Antibody edits against a HicB family antitoxin from Blautia

A glutamate near the end of a helix stood out in this site, ringed by the heavy-chain loops of the starting antibody. It belonged to the target, a HicB family antitoxin of a type II toxin-antitoxin system from Blautia. The binder was an antibody Fv. Every structure and outcome here came from computer modelling, with no laboratory measurement behind it.

Target sequence, possibly one domain of the protein: MSKNIGYYMNLHYLFLVAGNNEEGYVASAIDLTGCLTCGDTMEELMKNIQDAKREWLEAAMEMGLEIPEPLNL

Starting Fv: VH: QVQLQQSGPELVKPGASVKISCKASGYTYDIRVMNWVKQRPGQGLEWIGRINSDNDKTNYSEKFKGKATLTADKSSSTAYMHLSSLTSVDSAVYFCARLAFDESSKSKMRYWGQGTSVTVSS VL: DILLTQSPAILSVSPGERVSLSCRASQSIYDDLHWYQQRTNGSPRPLIKYASTLLSGIPSRFSGSGSGTDFTLNINSVESEDIADYFCQQRDENTRTFGAGTKLELK

Predicted structure:
Amino acid sequence: MSKNIGYYMNLHYLFLVAGNNEEGYVASAIDLTGCLTCGDTMEELMKNIQDAKREWLEAAMEMGLEIPEPLNL
Amino acid sequence: QVQLQQSGPELVKPGASVKISCKASGYTYDIRVMNWVKQRPGQGLEWIGRINSDNDKTNYSEKFKGKATLTADKSSSTAYMHLSSLTSVDSAVYFCARLAFDESSKSKMRYWGQGTSVTVSS
Amino acid sequence: DILLTQSPAILSVSPGERVSLSCRASQSIYDDLHWYQQRTNGSPRPLIKYASTLLSGIPSRFSGSGSGTDFTLNINSVESEDIADYFCQQRDENTRTFGAGTKLELK
């Protein structure tokens, strides 16, 4: 199986989440440095996490960078 | 609007070399990676390789290692492809292509140069 | 290595017809399949990314579907400006692969 965007999107990258419904949420990928997003609700945040992952992976693959796989998963 | 302008057509003899240029314009905060693609009539498109102009890192298709050498000049926003030891199978149109953010559409778009025709004749 | 097989090689149509162009991958590529249009003497023009996402500025008569190994580009009602070659492409961390193309021409 070649390692394309779909391959990486199906790996279980962990995100550190902070915030609440009143102030909004932020999320940062533990193993994808600089993969950040936010949302006003947890529902919005979860959607934005998927978009942020795809954008980060696309950029890395375009640049030919080594893409880390999630630790302990 | 991102635009890629390639150098003009080349007519050369077997054994010669050519250097094709691709100048990017339009904005400055895109991914600074240039891809190069070969197209022979009836053969479809073949990826040659890419260069990241921020760190000069290159990746080549195995088929083109030793044939193509990619370089870039970040200050002029120009990427170059050097093709060596040309033979008739190298006759093709060569494209540069780049992924960049397009402000008007608010999305990443892949932009292509107009193509550079290289003809190798004896 | 992943191969992309496009069919048919040539498709002759009349304006207003609905057409479907096929691209088949030799192994699963998830949805990482992209479609390009290339008019005679032109550069490739991106149409669809990730199998089904229509790019900005592309007419809504174009659509894409599929995942895994079988992918389809649809043109709901062909217009004369759609006469072109159509290529599918996949990419992974090592390579970029194109299909050989489908030539769409007028009857």
């Amino acid at each position: 199986m070649s390692k394309n965007i779909g391959y990486y999107m199906n790996l279980h990258y962990l995100f550190l989440v902070a915030g609440n419904n009143e102030e909004g949420y932020v999320a940062s990928a533990i193993d994808l440095t600089g993969c950040l997003t936010c949302g006003d609700t947890m529902e919005e945040l979860m959607k934005n996490i998927q978009d942020a992952k795809r954008e980060w992976l696309e950029a890395a693959m375009e640049m030919g960078l080594e893409i880390p796989e999630p630790l302990n998963l | 609007q991102v635009q890629l302008q390639q150098s003009g057509p080349e007519l050369v003899k077997p054994g010669a070399s050519v250097k094709i240029s691709c100048k990017a314009s339009g904005y400055t905060y895109d991914i600074r990676v240039m891809n190069w693609v070969k197209q022979r009539p009836g053969q479809g498109l073949e990826w040659i390789g890419r260069i990241n102009s921020d760190n000069d890192k290159t990746n080549y298709s195995e088929k083109f290692k030793g044939k193509a050498t990619l370089t870039a000049d970040k200050s002029s926003s120009t990427a170059y492809m050097h093709l060596s030891s040309l033979t008739s199978v190298d006759s093709a149109v060569y494209f540069c292509a780049r992924l960049a953010f397009d402000e008007s559409s608010k999305s990443k778009m892949r932009y292509w140069g107009q193509g550079t025709s290289v003809t190798v004749s004896s | 290595d992943i191969l992309l097989t496009q069919s048919p090689a040539i498709l002759s149509v009349s304006p207003g017809e609905r057409v479907s162009l096929s691209c088949r991958a030799s192994q699963s590529i998830y949805d990482d399949l992209h479609w390009y249009q290339q008019r005679t003497n032109g550069s490739p023009r991106p149409l669809i990314k990730y199998a089904s996402t229509l790019l900005s500025g592309i007419p809504s008569r174009f659509s894409g579907s599929g995942s895994g190994t079988d992918f389809t580009l649809n043109i709901n009602s062909v217009e004369s400006e759609d006469i072109a070659d159509y290529f599918c492409q996949q990419r992974d961390e090592n390579t970029r692969t194109f299909g050989a193309g489908t030539k769409l021409e007028l009857k």

Residues are numbered sequentially along each chain, not by an antibody numbering scheme. The glutamate was target Glu62, which shared its helix with Arg54, Glu55 and Glu58. The light chain met that helix too, along with the target's N-terminal loop and the short helix after it. Each candidate was made from, and compared with, the best design up to that point, called the baseline.

Candidate 1. Light-chain Ile29Gln, in CDR-L1, gave a gain in predicted binding over the starting design. Isoleucine had hydrogen-bonded to target Asn4 only through its backbone. Glutamine kept that bond and added one from its side chain, while heavy-chain Leu99 lost touch with target Glu58. Amides can both donate and accept hydrogen bonds, so pairing glutamine with asparagine plausibly explained the gain. The edit was carried forward.

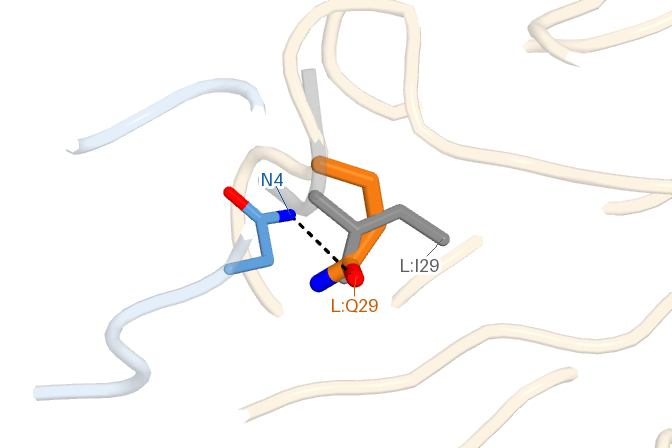
Light-chain Ile29Gln beside target Asn4, with the old side chain in gray, the new one in orange and the target in blue. The close-ups each come from a single predicted structure, whose polar contacts are dashed; only those that persist from model to model count as bonds in the text.

Candidate 2. The heavy-chain Arg110Tyr variant, set against the baseline, was predicted to be a stronger binder. This CDR-H3 arginine had formed a salt bridge with target Glu62, whereas tyrosine both hydrogen-bonded to the glutamate and lay against it. Light-chain Arg96 took up a salt bridge to Glu62, and heavy-chain Leu99 and Lys108 settled against target Glu58, which lost its salt bridge to light-chain Arg91. The glutamate thus seemed to gain a close-fitting ring while still having a charged partner. Tyr110 joined the baseline.

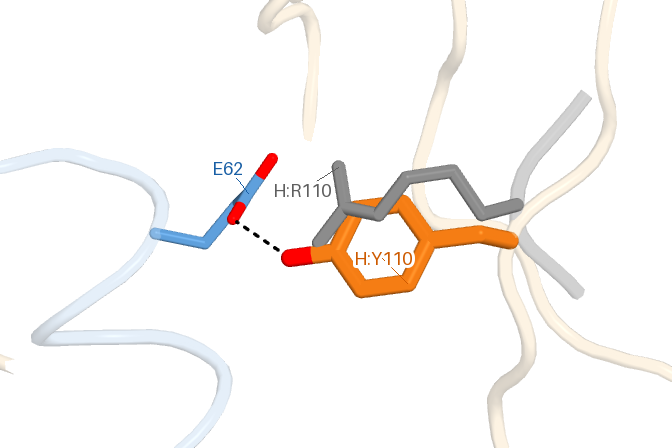
Heavy-chain Arg110Tyr with target Glu62.

Candidate 3. Introduced into CDR-L3, light-chain Glu93Trp lowered the predicted affinity. The glutamate had rested against target Lys3, shared a backbone-to-backbone hydrogen bond with it, and hydrogen-bonded to target Tyr8. Tryptophan gave up all of this and instead leaned on target Leu65, bonding to its backbone. Heavy-chain Lys108 also stopped resting against target Glu58. The bulky ring had found another surface, but apparently one worth less than the hold on the N-terminus.

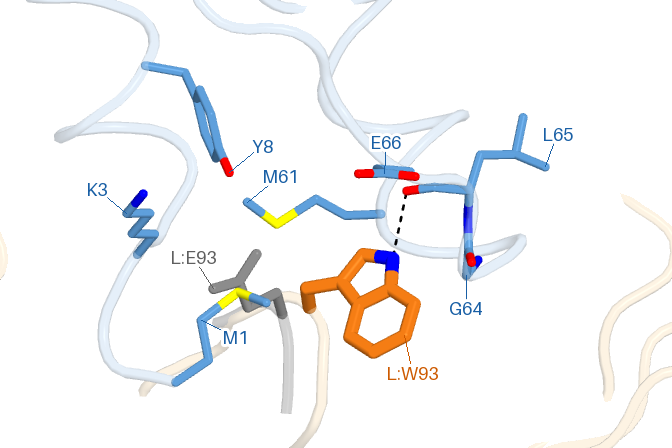
Light-chain Glu93Trp among target residues including Lys3, Tyr8 and Leu65.

Candidate 4. Light-chain Glu93Arg probably impaired binding, according to the model. Arginine left target Lys3 and Tyr8 to form a salt bridge with target Glu66. Light-chain Gln27 picked up a hydrogen bond to the backbone of target Ser2, and heavy-chain Lys108 again lost its close fit against target Glu58. A positive charge may suit Lys3 poorly, and the new ion pair evidently did not repay the lost contacts.

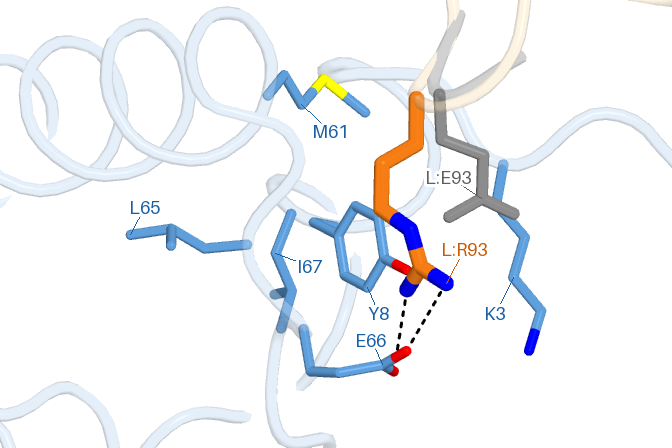
Light-chain Glu93Arg with target Lys3, Tyr8, Glu66 and their neighbours.

Candidate 5. The heavy-chain Leu99Ile variant was expected to show weaker binding than the baseline. Leucine, in CDR-H3, had lain against both target Glu58 and Glu62. Isoleucine reached only Glu62, and heavy-chain Lys108 no longer nestled against Glu58. The two side chains are equally large and hydrophobic, but isoleucine branches closer to the backbone, so shape was the likely difficulty.

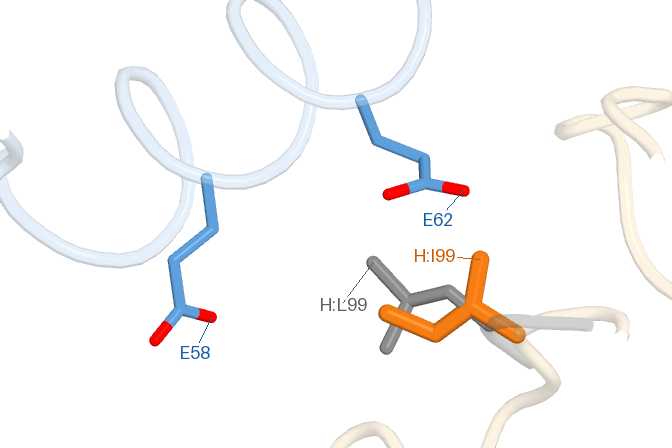
Heavy-chain Leu99Ile with target Glu58 and Glu62.

Candidate 6. For light-chain Asp32Arg, the result was a large loss in predicted binding. The CDR-L1 aspartate had sat against target Asn4 and hydrogen-bonded to the backbone of target Ile5. With arginine, the model could not place the antibody reliably, so no new contacts could be read. A short carboxylate suits the exposed backbone NH groups at the start of a helix, and a long, positive side chain may have been wrong there in both size and charge.

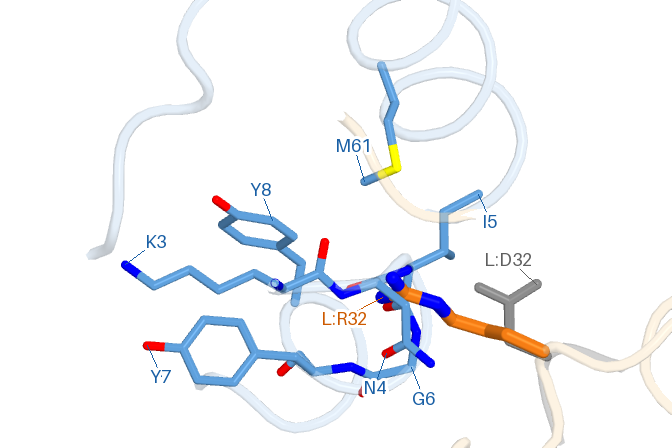
Light-chain Asp32Arg, overlaid on the earlier design's pose, with target Lys3 through Tyr8 and Met61.

Candidate 7. The heavy-chain Leu99Ser variant was modelled as a much weaker binder than the baseline. Serine lost target Glu58 and only grazed Glu62. Heavy-chain Tyr110 stopped lying against Glu62, and heavy-chain Lys108 lost both its salt bridge to target Glu55 and its fit against Glu58, although light-chain Tyr50 gained contact with Glu58. Taken with the milder isoleucine result, this suggested that leucine's bulk and shape supported the surrounding side chains as well as touching the target.

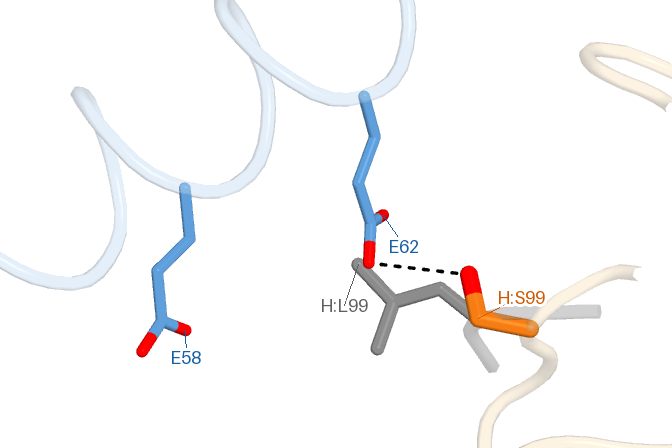
Heavy-chain Leu99Ser with target Glu58 and Glu62.

Candidate 8. Light-chain Glu93Pro gave a computed affinity below that of the baseline. Proline still touched target Lys3, but the hydrogen bonds to the Lys3 backbone and to target Tyr8 were gone. Light-chain Asp32 also lost its bond to target Ile5, and light-chain Asp92 its contact with target Asn4. Proline has neither a backbone NH nor a polar side chain. Tryptophan and arginine had forfeited the same bonds at position 93, which pointed to those bonds as the glutamate's main contribution.

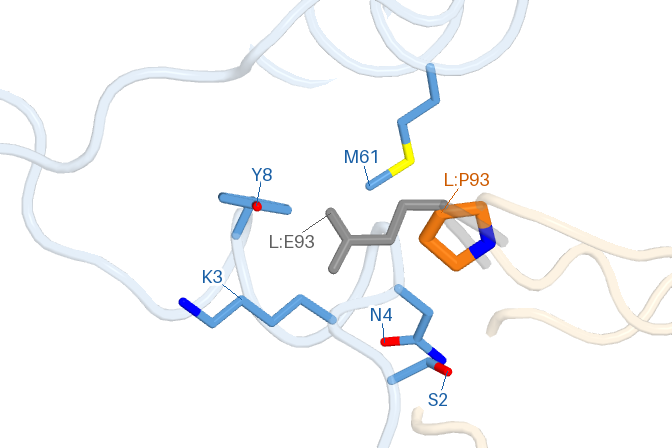
Light-chain Glu93Pro with target Lys3, Tyr8 and nearby residues.

Candidate 9. Heavy-chain Arg50Tyr was predicted to impair binding severely. The CDR-H2 arginine had hydrogen-bonded to the backbone of target Met61, while tyrosine merely brushed target Gly64. Heavy-chain Ile31 came away from target Ala59 and Glu62, and heavy-chain Asn35 lost its bond to Glu62. Backbone carbonyls at the end of a helix welcome a flexible, positive donor, a role the stiff ring presumably could not fill. The swap that had helped at heavy-chain position 110 did not transfer to this setting.

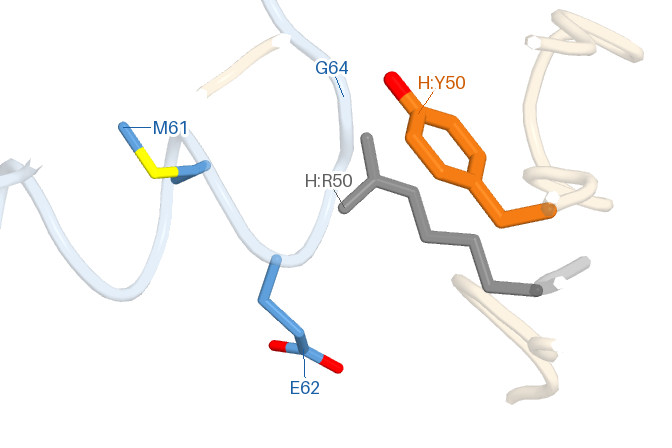
Heavy-chain Arg50Tyr with target Met61, Glu62 and Gly64.

Candidate 10. The variant combining heavy-chain Lys108Ser, light-chain Tyr30Asn and light-chain Glu93Trp was expected to bind far more weakly than the baseline. Ser108 replaced salt bridges to target Glu55 and Glu58 with hydrogen bonds to Glu55 alone. Tyr30 had covered target Gly6, Tyr7 and Asn10, but asparagine reached only Gly6. Trp93 lost the bonds to target Lys3 and Tyr8 and made only glancing contacts. Light-chain Lys49 formed salt bridges to Glu55 and Glu58, yet light-chain Gln29 and Asp32 each lost a hydrogen bond to the N-terminal region. Glu93Trp had cost less on its own, so the other edits probably added to the loss, in unknown shares.

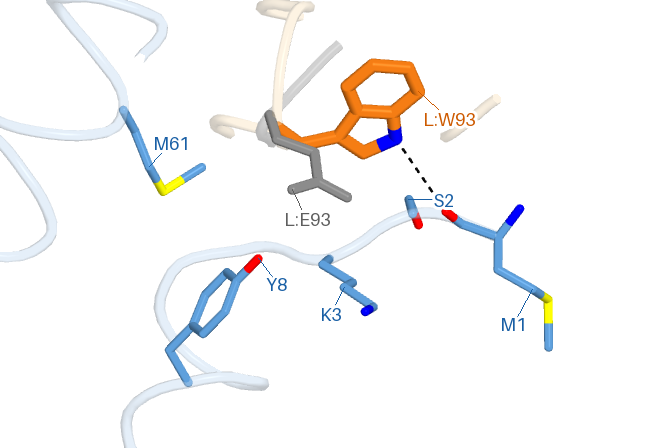
Light-chain Glu93Trp with target Met1, Ser2, Lys3, Tyr8 and Met61.

Candidate 11. Light-chain Tyr30Leu brought a large drop in predicted binding. Like asparagine at this CDR-L1 position, leucine touched target Gly6 but missed Tyr7 and Asn10. Heavy-chain Lys108 let go of target Glu58, which paired with light-chain Arg91 instead, and light-chain Arg96 bonded to the backbone of target Met61. Glycine leaves an open patch on a helix where a flat ring can lie, and hydrophobicity alone seemed a poor substitute for tyrosine's breadth.

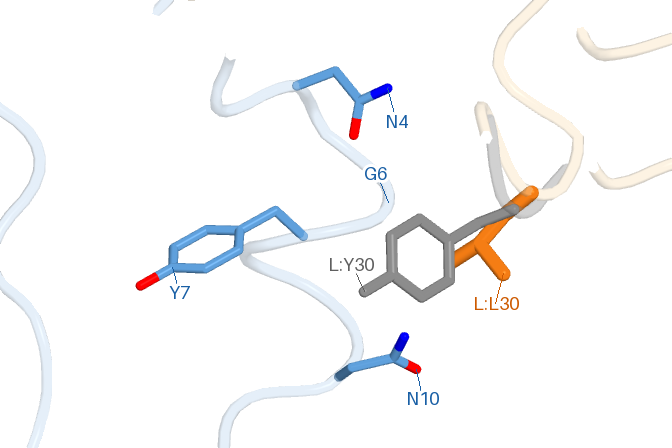
Light-chain Tyr30Leu with target Asn4, Gly6, Tyr7 and Asn10.

Candidate 12. Compared with the baseline, the heavy-chain Tyr110Ile variant was a weaker binder in the model. Tyrosine's hydrogen bond and close fit to target Glu62 disappeared, and isoleucine made no lasting contact with the target. Light-chain Arg91 again displaced heavy-chain Lys108 as the partner of target Glu58. Arginine and tyrosine had both reached Glu62 with a polar tip, so position 110 appeared to need length and a hydrogen-bond donor, best supplied on a ring.

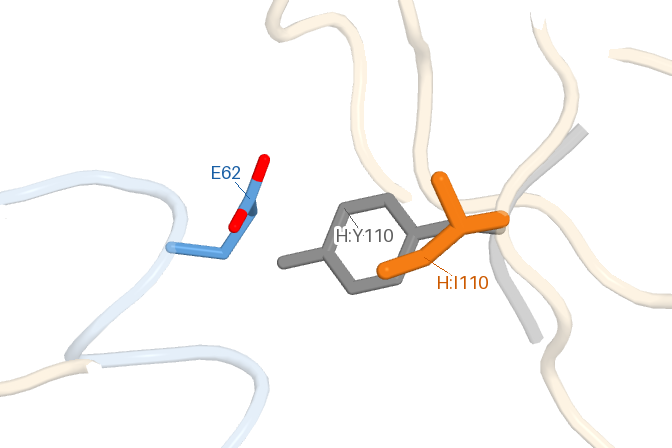
Heavy-chain Tyr110Ile with target Glu62.

Candidate 13. Introduced together, heavy-chain Lys108Leu, light-chain Gln29Ile and light-chain Tyr50Phe improved the predicted affinity. Leu108 gave up lysine's salt bridges and lay across target Glu55, Glu58 and Ala59. Phe50, in CDR-L2, stayed against target Ile5 and Arg54 and exchanged a hydrogen bond to Glu58 for nonpolar contact. Ile29 restored the starting residue, keeping only the backbone bond to target Asn4. Heavy-chain Leu99 lost contact with Glu58, while light-chain Arg91 and the framework residue Lys49 formed salt bridges to it. Glutamate has a nonpolar stem, and covering it while other residues met the charge may have been favorable. No edit could be credited alone, and all three were carried forward.

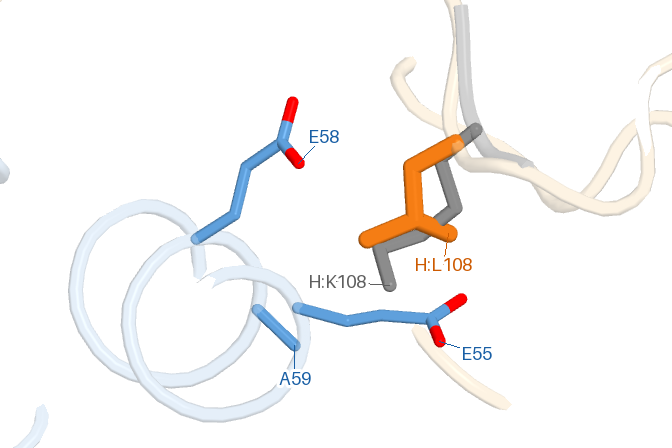
Heavy-chain Lys108Leu with target Glu55, Glu58 and Ala59.

Candidate 14. Heavy-chain Arg50Thr with light-chain Tyr30Arg and Asp32Val probably weakened binding greatly, by the model's estimate. Thr50 lost the bond to the backbone of target Met61 and scarcely reached Glu62. Arg30 and Val32 held no consistent contacts, leaving the places their predecessors had occupied on target Gly6, Tyr7, Asn10 and Asn4. The antibody moved on the target, and light-chain Glu93 lost its bonds to target Lys3 and Tyr8. Each position had been sensitive when edited singly, but the blame here could not be divided.

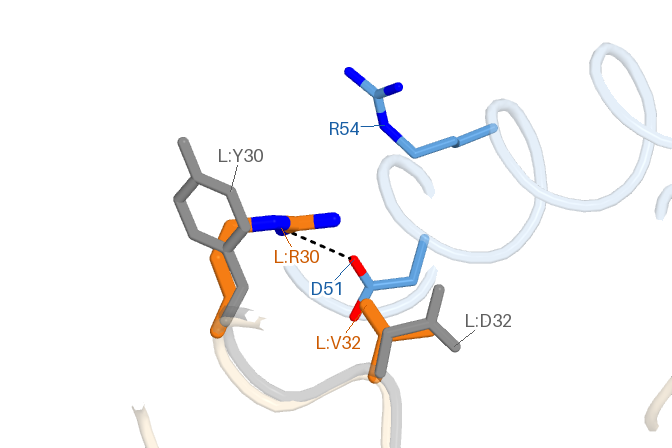
Light-chain Tyr30Arg and Asp32Val with target Asp51 and Arg54, the old binder overlaid on the new pose.

Candidate 15. The heavy-chain Val33Leu variant was predicted to show far weaker binding than the baseline. Valine, in CDR-H1, had fitted against target Glu62 and Met63. With leucine, the model found no dependable arrangement of the complex, so there were no contacts to explain the loss. One possibility was that the space was too tight for even one more carbon.

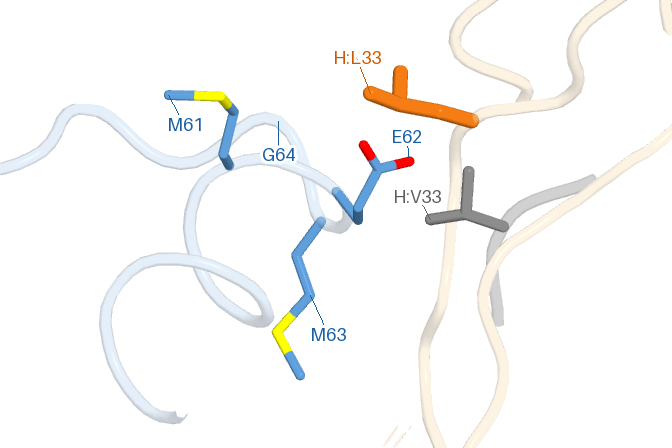
Heavy-chain Val33Leu with target Met61, Glu62, Met63 and Gly64.

Candidate 13 was the best design overall, with a confidently modelled interface and predicted binding far better than at the start. It differed from the starting Fv by heavy-chain Lys108Leu and Arg110Tyr and light-chain Tyr50Phe, since light-chain position 29 had returned to isoleucine.

Final Fv: VH: QVQLQQSGPELVKPGASVKISCKASGYTYDIRVMNWVKQRPGQGLEWIGRINSDNDKTNYSEKFKGKATLTADKSSSTAYMHLSSLTSVDSAVYFCARLAFDESSKSLMYYWGQGTSVTVSS VL: DILLTQSPAILSVSPGERVSLSCRASQSIYDDLHWYQQRTNGSPRPLIKFASTLLSGIPSRFSGSGSGTDFTLNINSVESEDIADYFCQQRDENTRTFGAGTKLELK

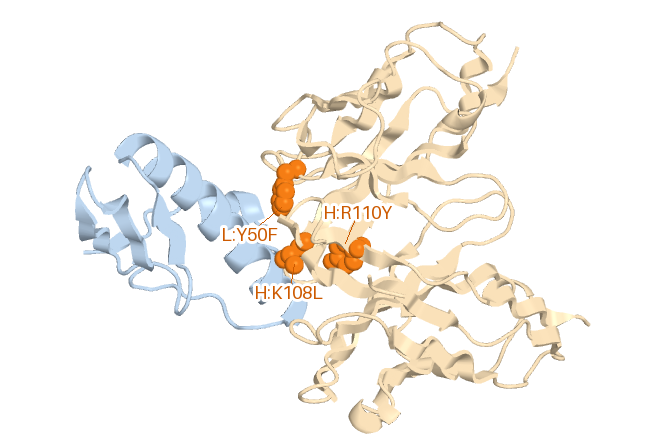
The final complex, with the target in pale blue, the binder in pale orange and the side chains that differ from the start as orange spheres.

On the helix bearing target Glu62, the predictions favored close packing combined with polar partners. The glutamate was best served by tyrosine at heavy-chain 110, leucine at heavy-chain 99 and a compact valine at heavy-chain 33, with heavy-chain Asn35 and light-chain Arg96 meeting its carboxylate. Heavy-chain 50 favored arginine, bonded to the backbone of target Met61. Around target Glu55 and Glu58, nonpolar heavy-chain Leu108 and light-chain Phe50 were favored as part of a combined change, with light-chain Lys49 and Arg91 balancing the charge of Glu58.

At the target's N-terminus, the predictions favored a broad aromatic ring at light-chain 30, a short acidic side chain at light-chain 32, and glutamate at light-chain 93 to hold target Lys3 and Tyr8. Light-chain 29 accommodated either isoleucine or glutamine. The predictions argued against shrinking or reshaping heavy-chain Leu99, enlarging heavy-chain Val33, removing the ring at light-chain 30 or heavy-chain 110, placing a positive charge at light-chain 32 or 93, and trading the hydrogen bonds of heavy-chain Arg50 or light-chain Glu93 for bulk.